A binder for this site on the DUF488 domain-containing protein from Pseudomonadota has to pack against a surface that is mostly polar and charged. A helical stretch offers a few aliphatic side chains set among lysines, an arginine and acidic residues, and the neighboring loops add further positive charge. The problem is to cover the available nonpolar surface while leaving the charged groups either solvated or paired.

Target sequence: MIATATGVYGNTEDEFFQKLLDEKITLFVDVRQRRGMRGRKYAFVNSNYLQNKLSELGIKYIHEKVLAPIDEIRVVQKKHDLISNQTKQARECLSDEFVSLYKEIILEKFDFQDFINRFNSEKIVFFCVEKNCLACHRSLIVNKLKEEYQQDGYFF

Starting minibinder, 92 residues: QKITLKDYIVQMILDFIFEDLDEDDPEFIEKRKKLLEQGKRLSDDISDIRETAEAVYSVAKELGGLGDDDPDFDIDILVELIIRSYRELVKQ

Predicted structure:
């Protein structure tokens, strides 16, 4: 299994879907708790449109909500962002508090071996919206798979 | 100046509602600005913390919306999380 991660901020619709094709992604794993973008600029990653578009391109889709940070974890990062006068689009890294809680509450409970067994032949992209993968929980997922489960991975 | 609990609740609710908003879209920049102004007025006009939060949430939902497949927030749970985070913030 090859485990990658990408975001959407800063991409046009054509750029976003073309990079998935260029990277030869076979399985799109949506790790957002909420799958709707407000406004028109990024509406192409809203769940219904996104699933239809991926199907047209021959890319499989799953929503792995269990890997999404719950609100108890999200409030921690929002507090940090507010204190530092930082927005989600401008964020360059996650706070240490968020990372610790996400690892403890989400990653330690997720059955990664079962996930790997189900999708062993896939090239996976873990998706959330943030521009920088290091500012998003998707980077923690890819790093866990790489470091503890010997799955090749990278960010794009 | 230090942020009050009411102002913190207003800002945090708006951040949860507009988390995935395009910050560069002029329509949503104006909506966020309007919501901050309305949130301050609601905070001034309503004394109860949870009533304030619910009013702000209702206005933010109407103007910004939620995603097409997303359930509403449980506002009671969300407010408790925000209050807890505020108490941690002010302990320093």
């Amino acid at each position: 299994m090859i485990a990658t991660a990408t975001g959407v901020y800063g991409n046009t619709e054509d750029e976003f879907f073309q990079k998935l094709l260029d990277e030869k992604i076979t399985l799109f794993v949506d790790v957002r708790q909420r799958r709707g973008m407000r406004g028109r600029k990024y509406a192409f990653v809203n769940s219904n449109y996104l699933q239809n578009k991926l199907s047209e391109l021959g890319i499989k889709y799953i929503h792995e909500k269990v890997l999404a940070p719950i609100d108890e974890i999200r409030v921690v990062q929002k507090k940090h962002d507010l204190i530092s006068n930082q927005t989600k689009q401008a964020r360059e890294c996650l706070s240490d508090e968020f990372v610790s809680l996400y690892k403890e509450i989400i990653l330690e409970k997720f059955d990664f071996q079962d996930f790997i067994n189900r999708f062993n032949s896939e090239k996976i992209v873990f998706f959330c919206v943030e521009k920088n993968c290091l500012a998003c929980h998707r980077s923690l997922i890819v790093n866990k798979l790489k470091e503890e489960y010997q799955q090749d991975g990278y960010f794009f | 100046q230090k942020i009050t609990l009411k102002d913190y609740i207003v800002q945090m609710i708006l951040d949860f509602i507009f988390e995935d908003l395009d910050e560069d879209d002029p329509e949503f920049i104006e909506k966020r600005k309007k919501l901050l102004e309305q949130g301050k007025r609601l905070s001034d006009d309503i004394s109860d913390i949870r009533e304030t939060a619910e009013a702000v949430y209702s206005v933010a939902k109407e103007l910004g919306g939620l995603g097409d497949d997303d359930p509403d927030f449980d506002i009671d749970i969300l407010v408790e999380l925000i209050i807890r985070s505020y108490r941690e913030l002010v302990k320093q």

All structures and outcomes described here are computational predictions, and none has been tested by experiment.

In the starting model, binder helix 1 lays Y8, Q11, M12, D15 and F16 along the target helix that spans D71 to L82. The following binder loop reaches target R38, K41, R74, K78 and K88, while L81 and L89 of binder helix 4 also meet the target helix. Each mutant is made from, and compared with, the current lead, which is initially the starting design.

## Mutant 1: I17D

I17D is predicted to be strongly deleterious. In the current lead, I17 of helix 1 hydrogen-bonds through its backbone to target R38, but the mutant cannot be placed reliably on the target. Aspartate could make the same backbone bond, so the cost may lie in replacing a hydrophobic helix residue with a charged one of low helical propensity.

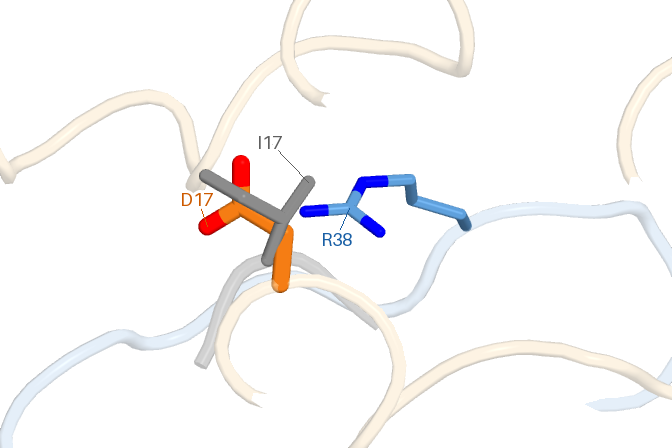
I17D beside target R38, with the old side chain in gray, the new one in orange and target residues in blue. The close-ups each come from a single predicted structure, whose polar contacts are dashed; the text follows the consensus of the predictions, so the two can differ.

## Mutant 2: F16K

Predicted affinity decreases sharply with F16K. The phenylalanine, on helix 1, rests against target D71, R74, V75 and K78, whereas the lysine mutant has no dependable binding mode. A positive charge between target R74 and K78 is probably repelled, and lysine offers target V75 a poorer nonpolar partner.

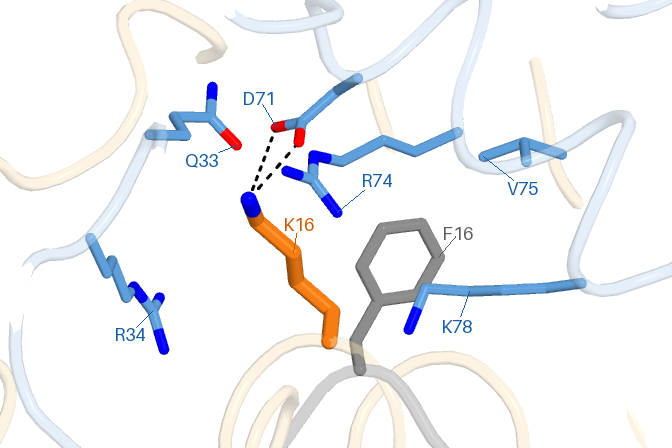
F16K among target D71, R74, V75 and K78.

## Mutant 3: L81R

The L81R mutant is far inferior by the score. L81 of helix 4 lies against target D71 and E72. Arginine might seem a natural partner for these acids, yet the modelled complex becomes uncertain. The leucine's compact shape, or its packing within the binder, may matter more than charge complementarity.

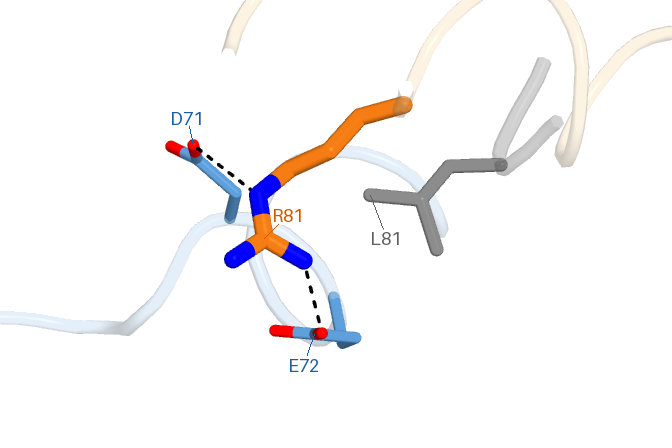
L81R with target D71 and E72.

## Mutant 4: F18H and G64N

Together, F18H and G64N are expected to reduce affinity greatly. F18 in helix 1 and G64 in a loop only graze target R38, and the mutant yields no trustworthy complex. Such marginal contacts do not explain the loss. Disturbed binder packing or loop geometry is possible, but the two mutations cannot be separated.

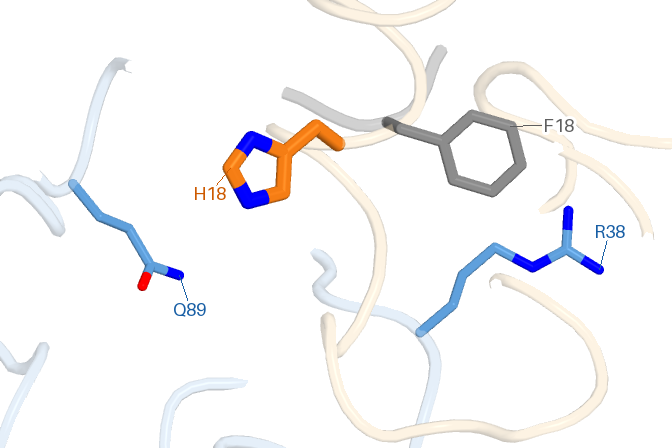
F18H near target R38 and Q89.

## Mutant 5: F16Q

F16Q causes a large decrease in predicted affinity. The ring that covers target V75 and adjoins D71, R74 and K78 is removed, and no well-defined arrangement emerges. Because glutamine is uncharged, repulsion alone cannot account for both this result and F16K. Loss of hydrophobic packing is the likelier common cause.

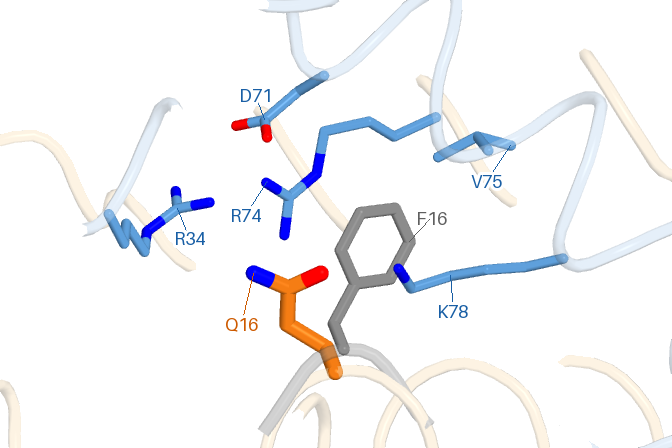
F16Q with target R34, D71, R74, V75 and K78.

## Mutant 6: F73E

F73E is predicted to be highly deleterious. Binder loop residue F73 leans on target R34 and D71, and with glutamate the binder's position is unresolved. A carboxylate could pair with the arginine, but it would also approach the aspartate and give up the ring's broad packing surface. The starting design remains the current lead.

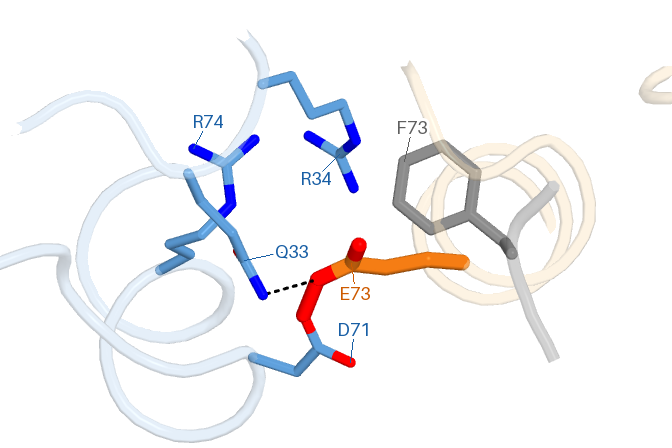
F73E alongside target Q33, R34, D71 and R74.

## Mutant 7: D15M and L21A

The combination of D15M and L21A is expected to enhance affinity. On helix 1, D15 forms a salt bridge with target K78. M15 gives up that bridge but still packs against the lysine and extends to target D81 and L82. In the binder loop, A21 keeps the contact of L21 with target R38 but loses its backbone hydrogen bond to target Q89. Binder M12 also gains contact with target V75.

Broader nonpolar coverage of the target helix plausibly outweighs the lost polar interactions, although neither mutation is tested alone. Both are carried forward in the current lead.

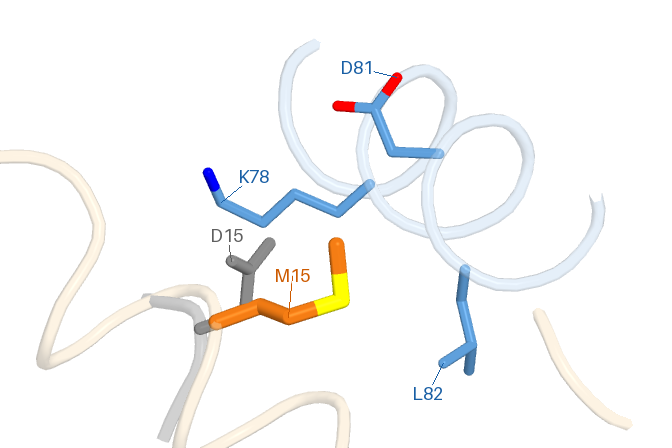
D15M with target K78, D81 and L82.

## Mutant 8: E88S

E88S is predicted to be neutral. E88 of helix 4 sits near the like charge of target E97, whereas serine hydrogen-bonds to target K79. Elsewhere, binder D69 loses its contacts with target R35 and S47, which may offset any local gain. The current lead keeps E88.

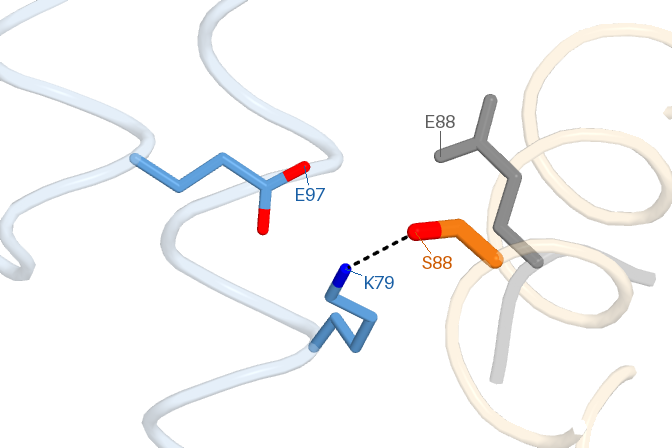
E88S near target K79 and E97.

## Mutant 9: F16M

Predicted affinity increases with F16M. In the current lead, F16 contacts target R74, V75 and K78. Methionine retains these partners, reaches target D71 and makes a backbone hydrogen bond to target R74. New backbone hydrogen bonds also link binder E19 to target R38 and binder A21 to target Y9, and binder R84 pairs with target E72.

Set beside the lysine and glutamine mutants, this suggests that position 16 needs hydrophobicity but not aromaticity. A flexible thioether may fit well among the long target side chains. F16M joins the current lead.

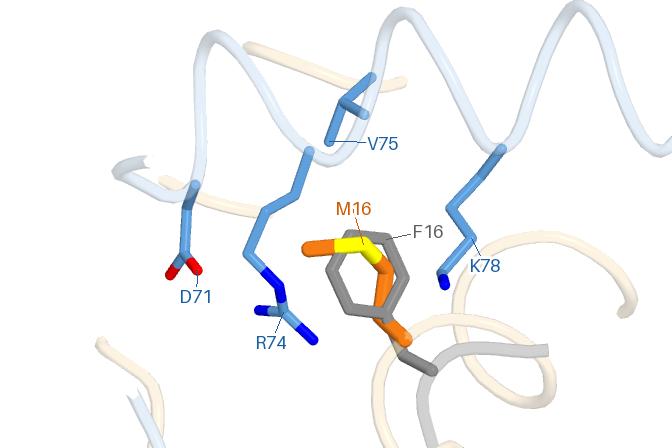
F16M among target D71, R74, V75 and K78.

## Mutant 10: M15Q and I17E

The double mutant M15Q/I17E is markedly inferior by the score. Q15 retains contact with target L82 but loses the packing of M15 against K78 and D81. E17 keeps the backbone bond to target R38 and adds salt bridges to target R34 and R38. Binder L66 gains contact with target G36, but binder E19 and G65 lose their backbone bonds to R38, and binder D70 no longer packs against R34.

Either mutation could be responsible. The result is consistent with I17D in disfavoring an acid at position 17, and it shows that added salt bridges need not improve a predicted interface.

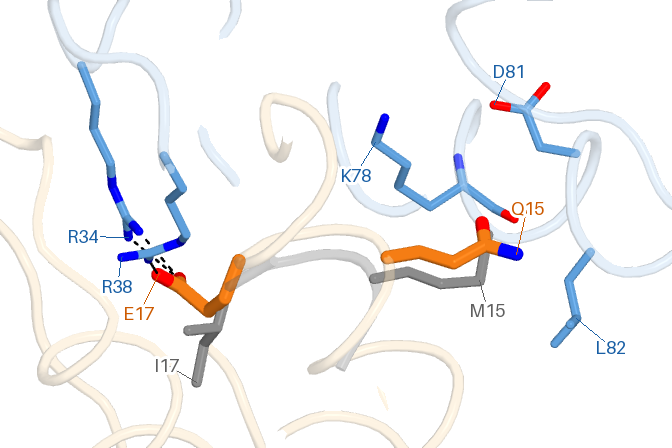
M15Q and I17E with target R34, R38, K78, D81 and L82.

## Mutant 11: G65L

G65L is expected to reduce affinity. This binder loop position hydrogen-bonds to target R38 through its backbone with either residue, and the leucine side chain finds no partner. Binder D22 and D25 gain contacts along target G39 to K41, while binder M16 loses packing against target D71 and V75 and its bond to R74. Replacing glycine may reshape the loop and shift the binder on the target helix.

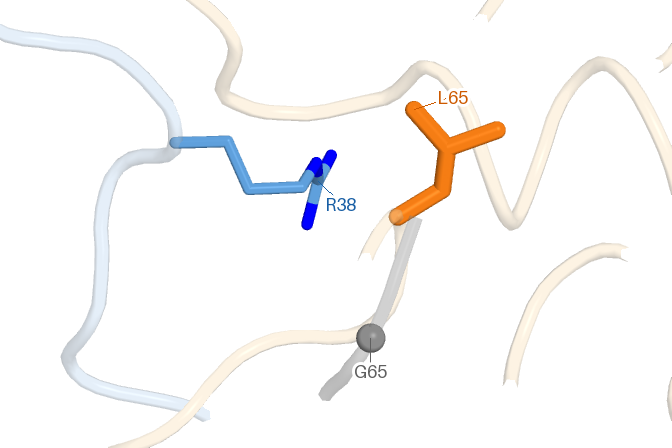
G65L beside target R38.

## Mutant 12: I82V

I82V is predicted to be deleterious. I82 of helix 4 makes only glancing contact with target V75, and the shorter valine has no persistent target contact. Hydrogen bonds from binder E19 to target R38 and from binder E23 to target Q89 also disappear. The effect may be indirect, through looser packing behind the interface.

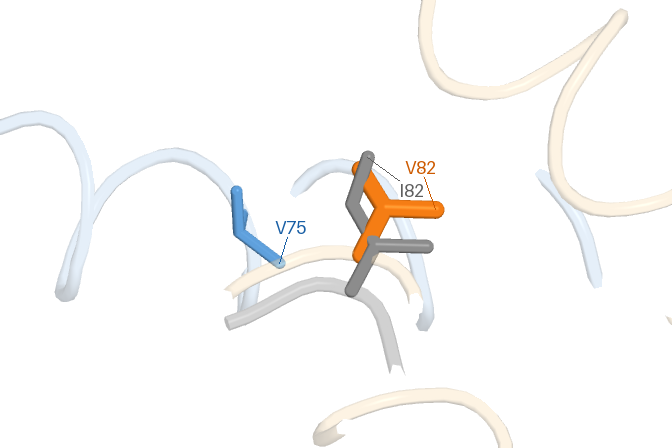
I82V near target V75.

## Mutant 13: I3L

Predicted affinity is essentially unchanged by I3L. Near the binder's N terminus, leucine settles against target L82, which isoleucine only brushes, while the backbone bond from binder E19 to target R38 is lost. Helix 1 already covers L82, so further contact may add little. The mutation is not retained.

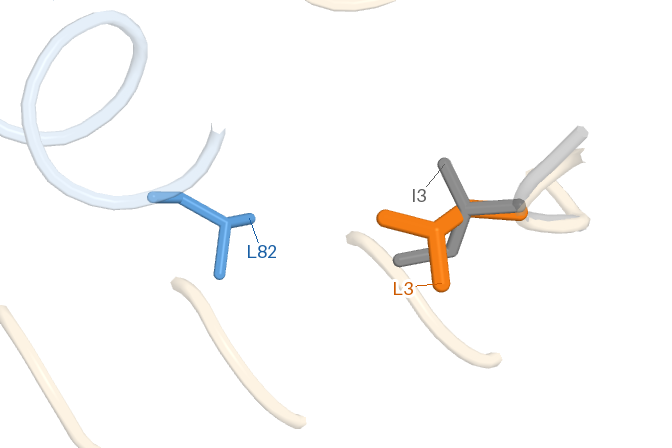
I3L with target L82.

## Mutant 14: D25N

The D25N mutant is inferior by the score. Binder loop residue D25 lies at the edge of contact with target G39, and asparagine makes no lasting contact. Binder F28 gains packing against target R38 and G39, while binder A21 loses its backbone bond to target Y9. These changes offer no clear explanation, although removing a negative charge could weaken longer-range attraction to this basic target loop.

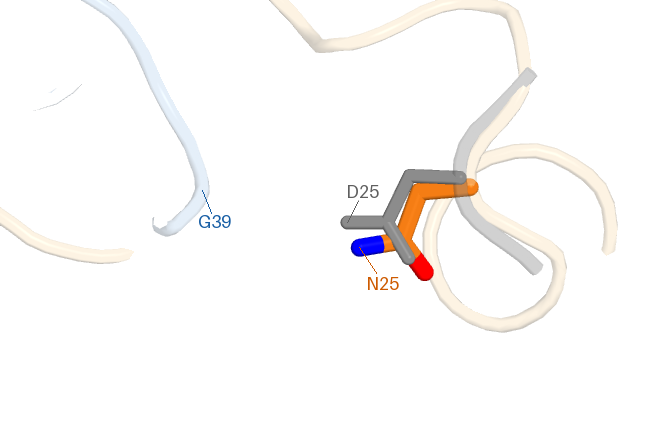
D25N near target G39.

## Mutant 15: E88D

E88D is expected to leave affinity about the same. In the current lead, E88 scarcely reaches target K79, and the shorter aspartate lies near the like charge of target E97. Together with E88S, this suggests that the position contributes little. The current lead is unchanged.

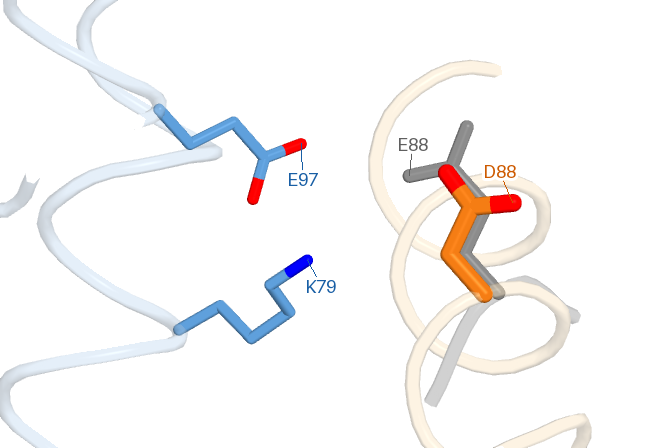
E88D with target K79 and E97.

## Mutant 16: F73Y

F73Y is predicted to be beneficial. Tyrosine preserves the ring's packing against target R34 and D71 and adds hydrogen bonds to target R34 and R74. The gain comes even though binder M16 loses its contact with target D71 and its backbone bond to R74, and binder E19 loses its backbone bond to target R38.

Unlike glutamate, tyrosine offers the arginines an oxygen without removing the ring or bringing a charge near target D71, which probably explains the contrast. F73Y is incorporated into the current lead.

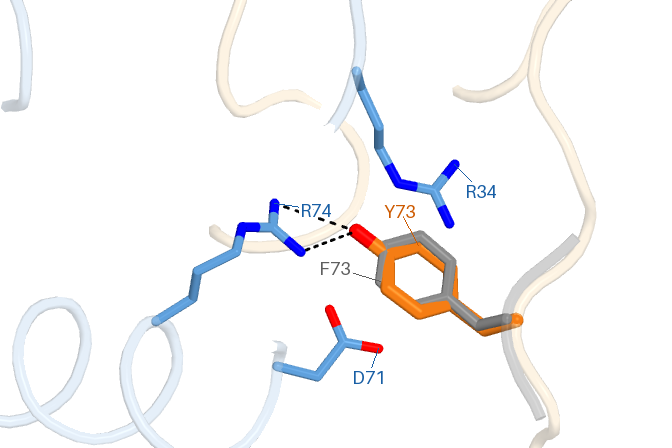
F73Y alongside target R34, D71 and R74.

## Mutant 17: E23R

The E23R mutant is comparable to the current lead by the score. Binder loop residue E23 hydrogen-bonds to target T87 and lies against T87 and Q89, whereas arginine keeps only the packing against T87. Tolerance of a charge reversal suggests that these contacts with uncharged residues are peripheral. The mutation is not adopted.

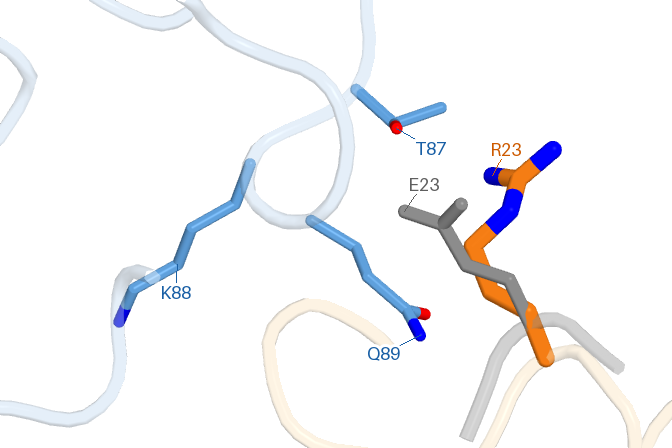
E23R near target T87, K88 and Q89.

## Final design and site requirements

The best design overall is mutant 16, which carries D15M, F16M, L21A and F73Y. It is far superior to the starting design by the score, and its interface is predicted with confidence.

Final sequence: QKITLKDYIVQMILMMIFEDADEDDPEFIEKRKKLLEQGKRLSDDISDIRETAEAVYSVAKELGGLGDDDPDYDIDILVELIIRSYRELVKQ

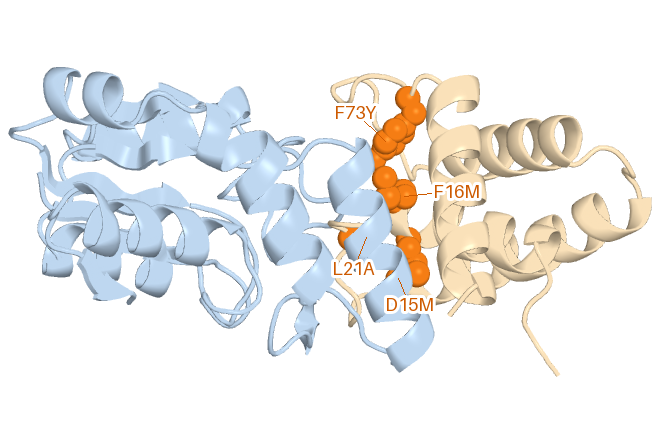
The final complex, with the target in pale blue, the binder in pale orange and side chains that differ from the start as orange spheres.

The predictions favor a hydrophobic face on binder helix 1, with M12, M15 and M16 covering target V75, L82 and the neighboring basic side chains. Methionine is the best residue tried at position 16, and it also appears suitable at position 15, although that evidence comes only from double mutants. Position 73 favors an aromatic ring, preferably tyrosine, which can hydrogen-bond to target R34 and R74. Around these packing positions, the final model pairs binder E19, D20 and D70 with basic target residues and binder R84 with target E72, and binder backbone groups engage target R38.

The predictions disfavor lysine or glutamine at binder position 16, an acid at 17 or 73, and arginine at 81, even where an opposite charge lies nearby on the target. They also favor keeping binder D25, G65 and I82 despite their sparse side-chain contacts, while positions 3, 23 and 88 tolerate the substitutions tried. On this charged target, predicted affinity is best served by keeping nonpolar or aromatic side chains at the packing positions and adding polar groups only where that packing is preserved.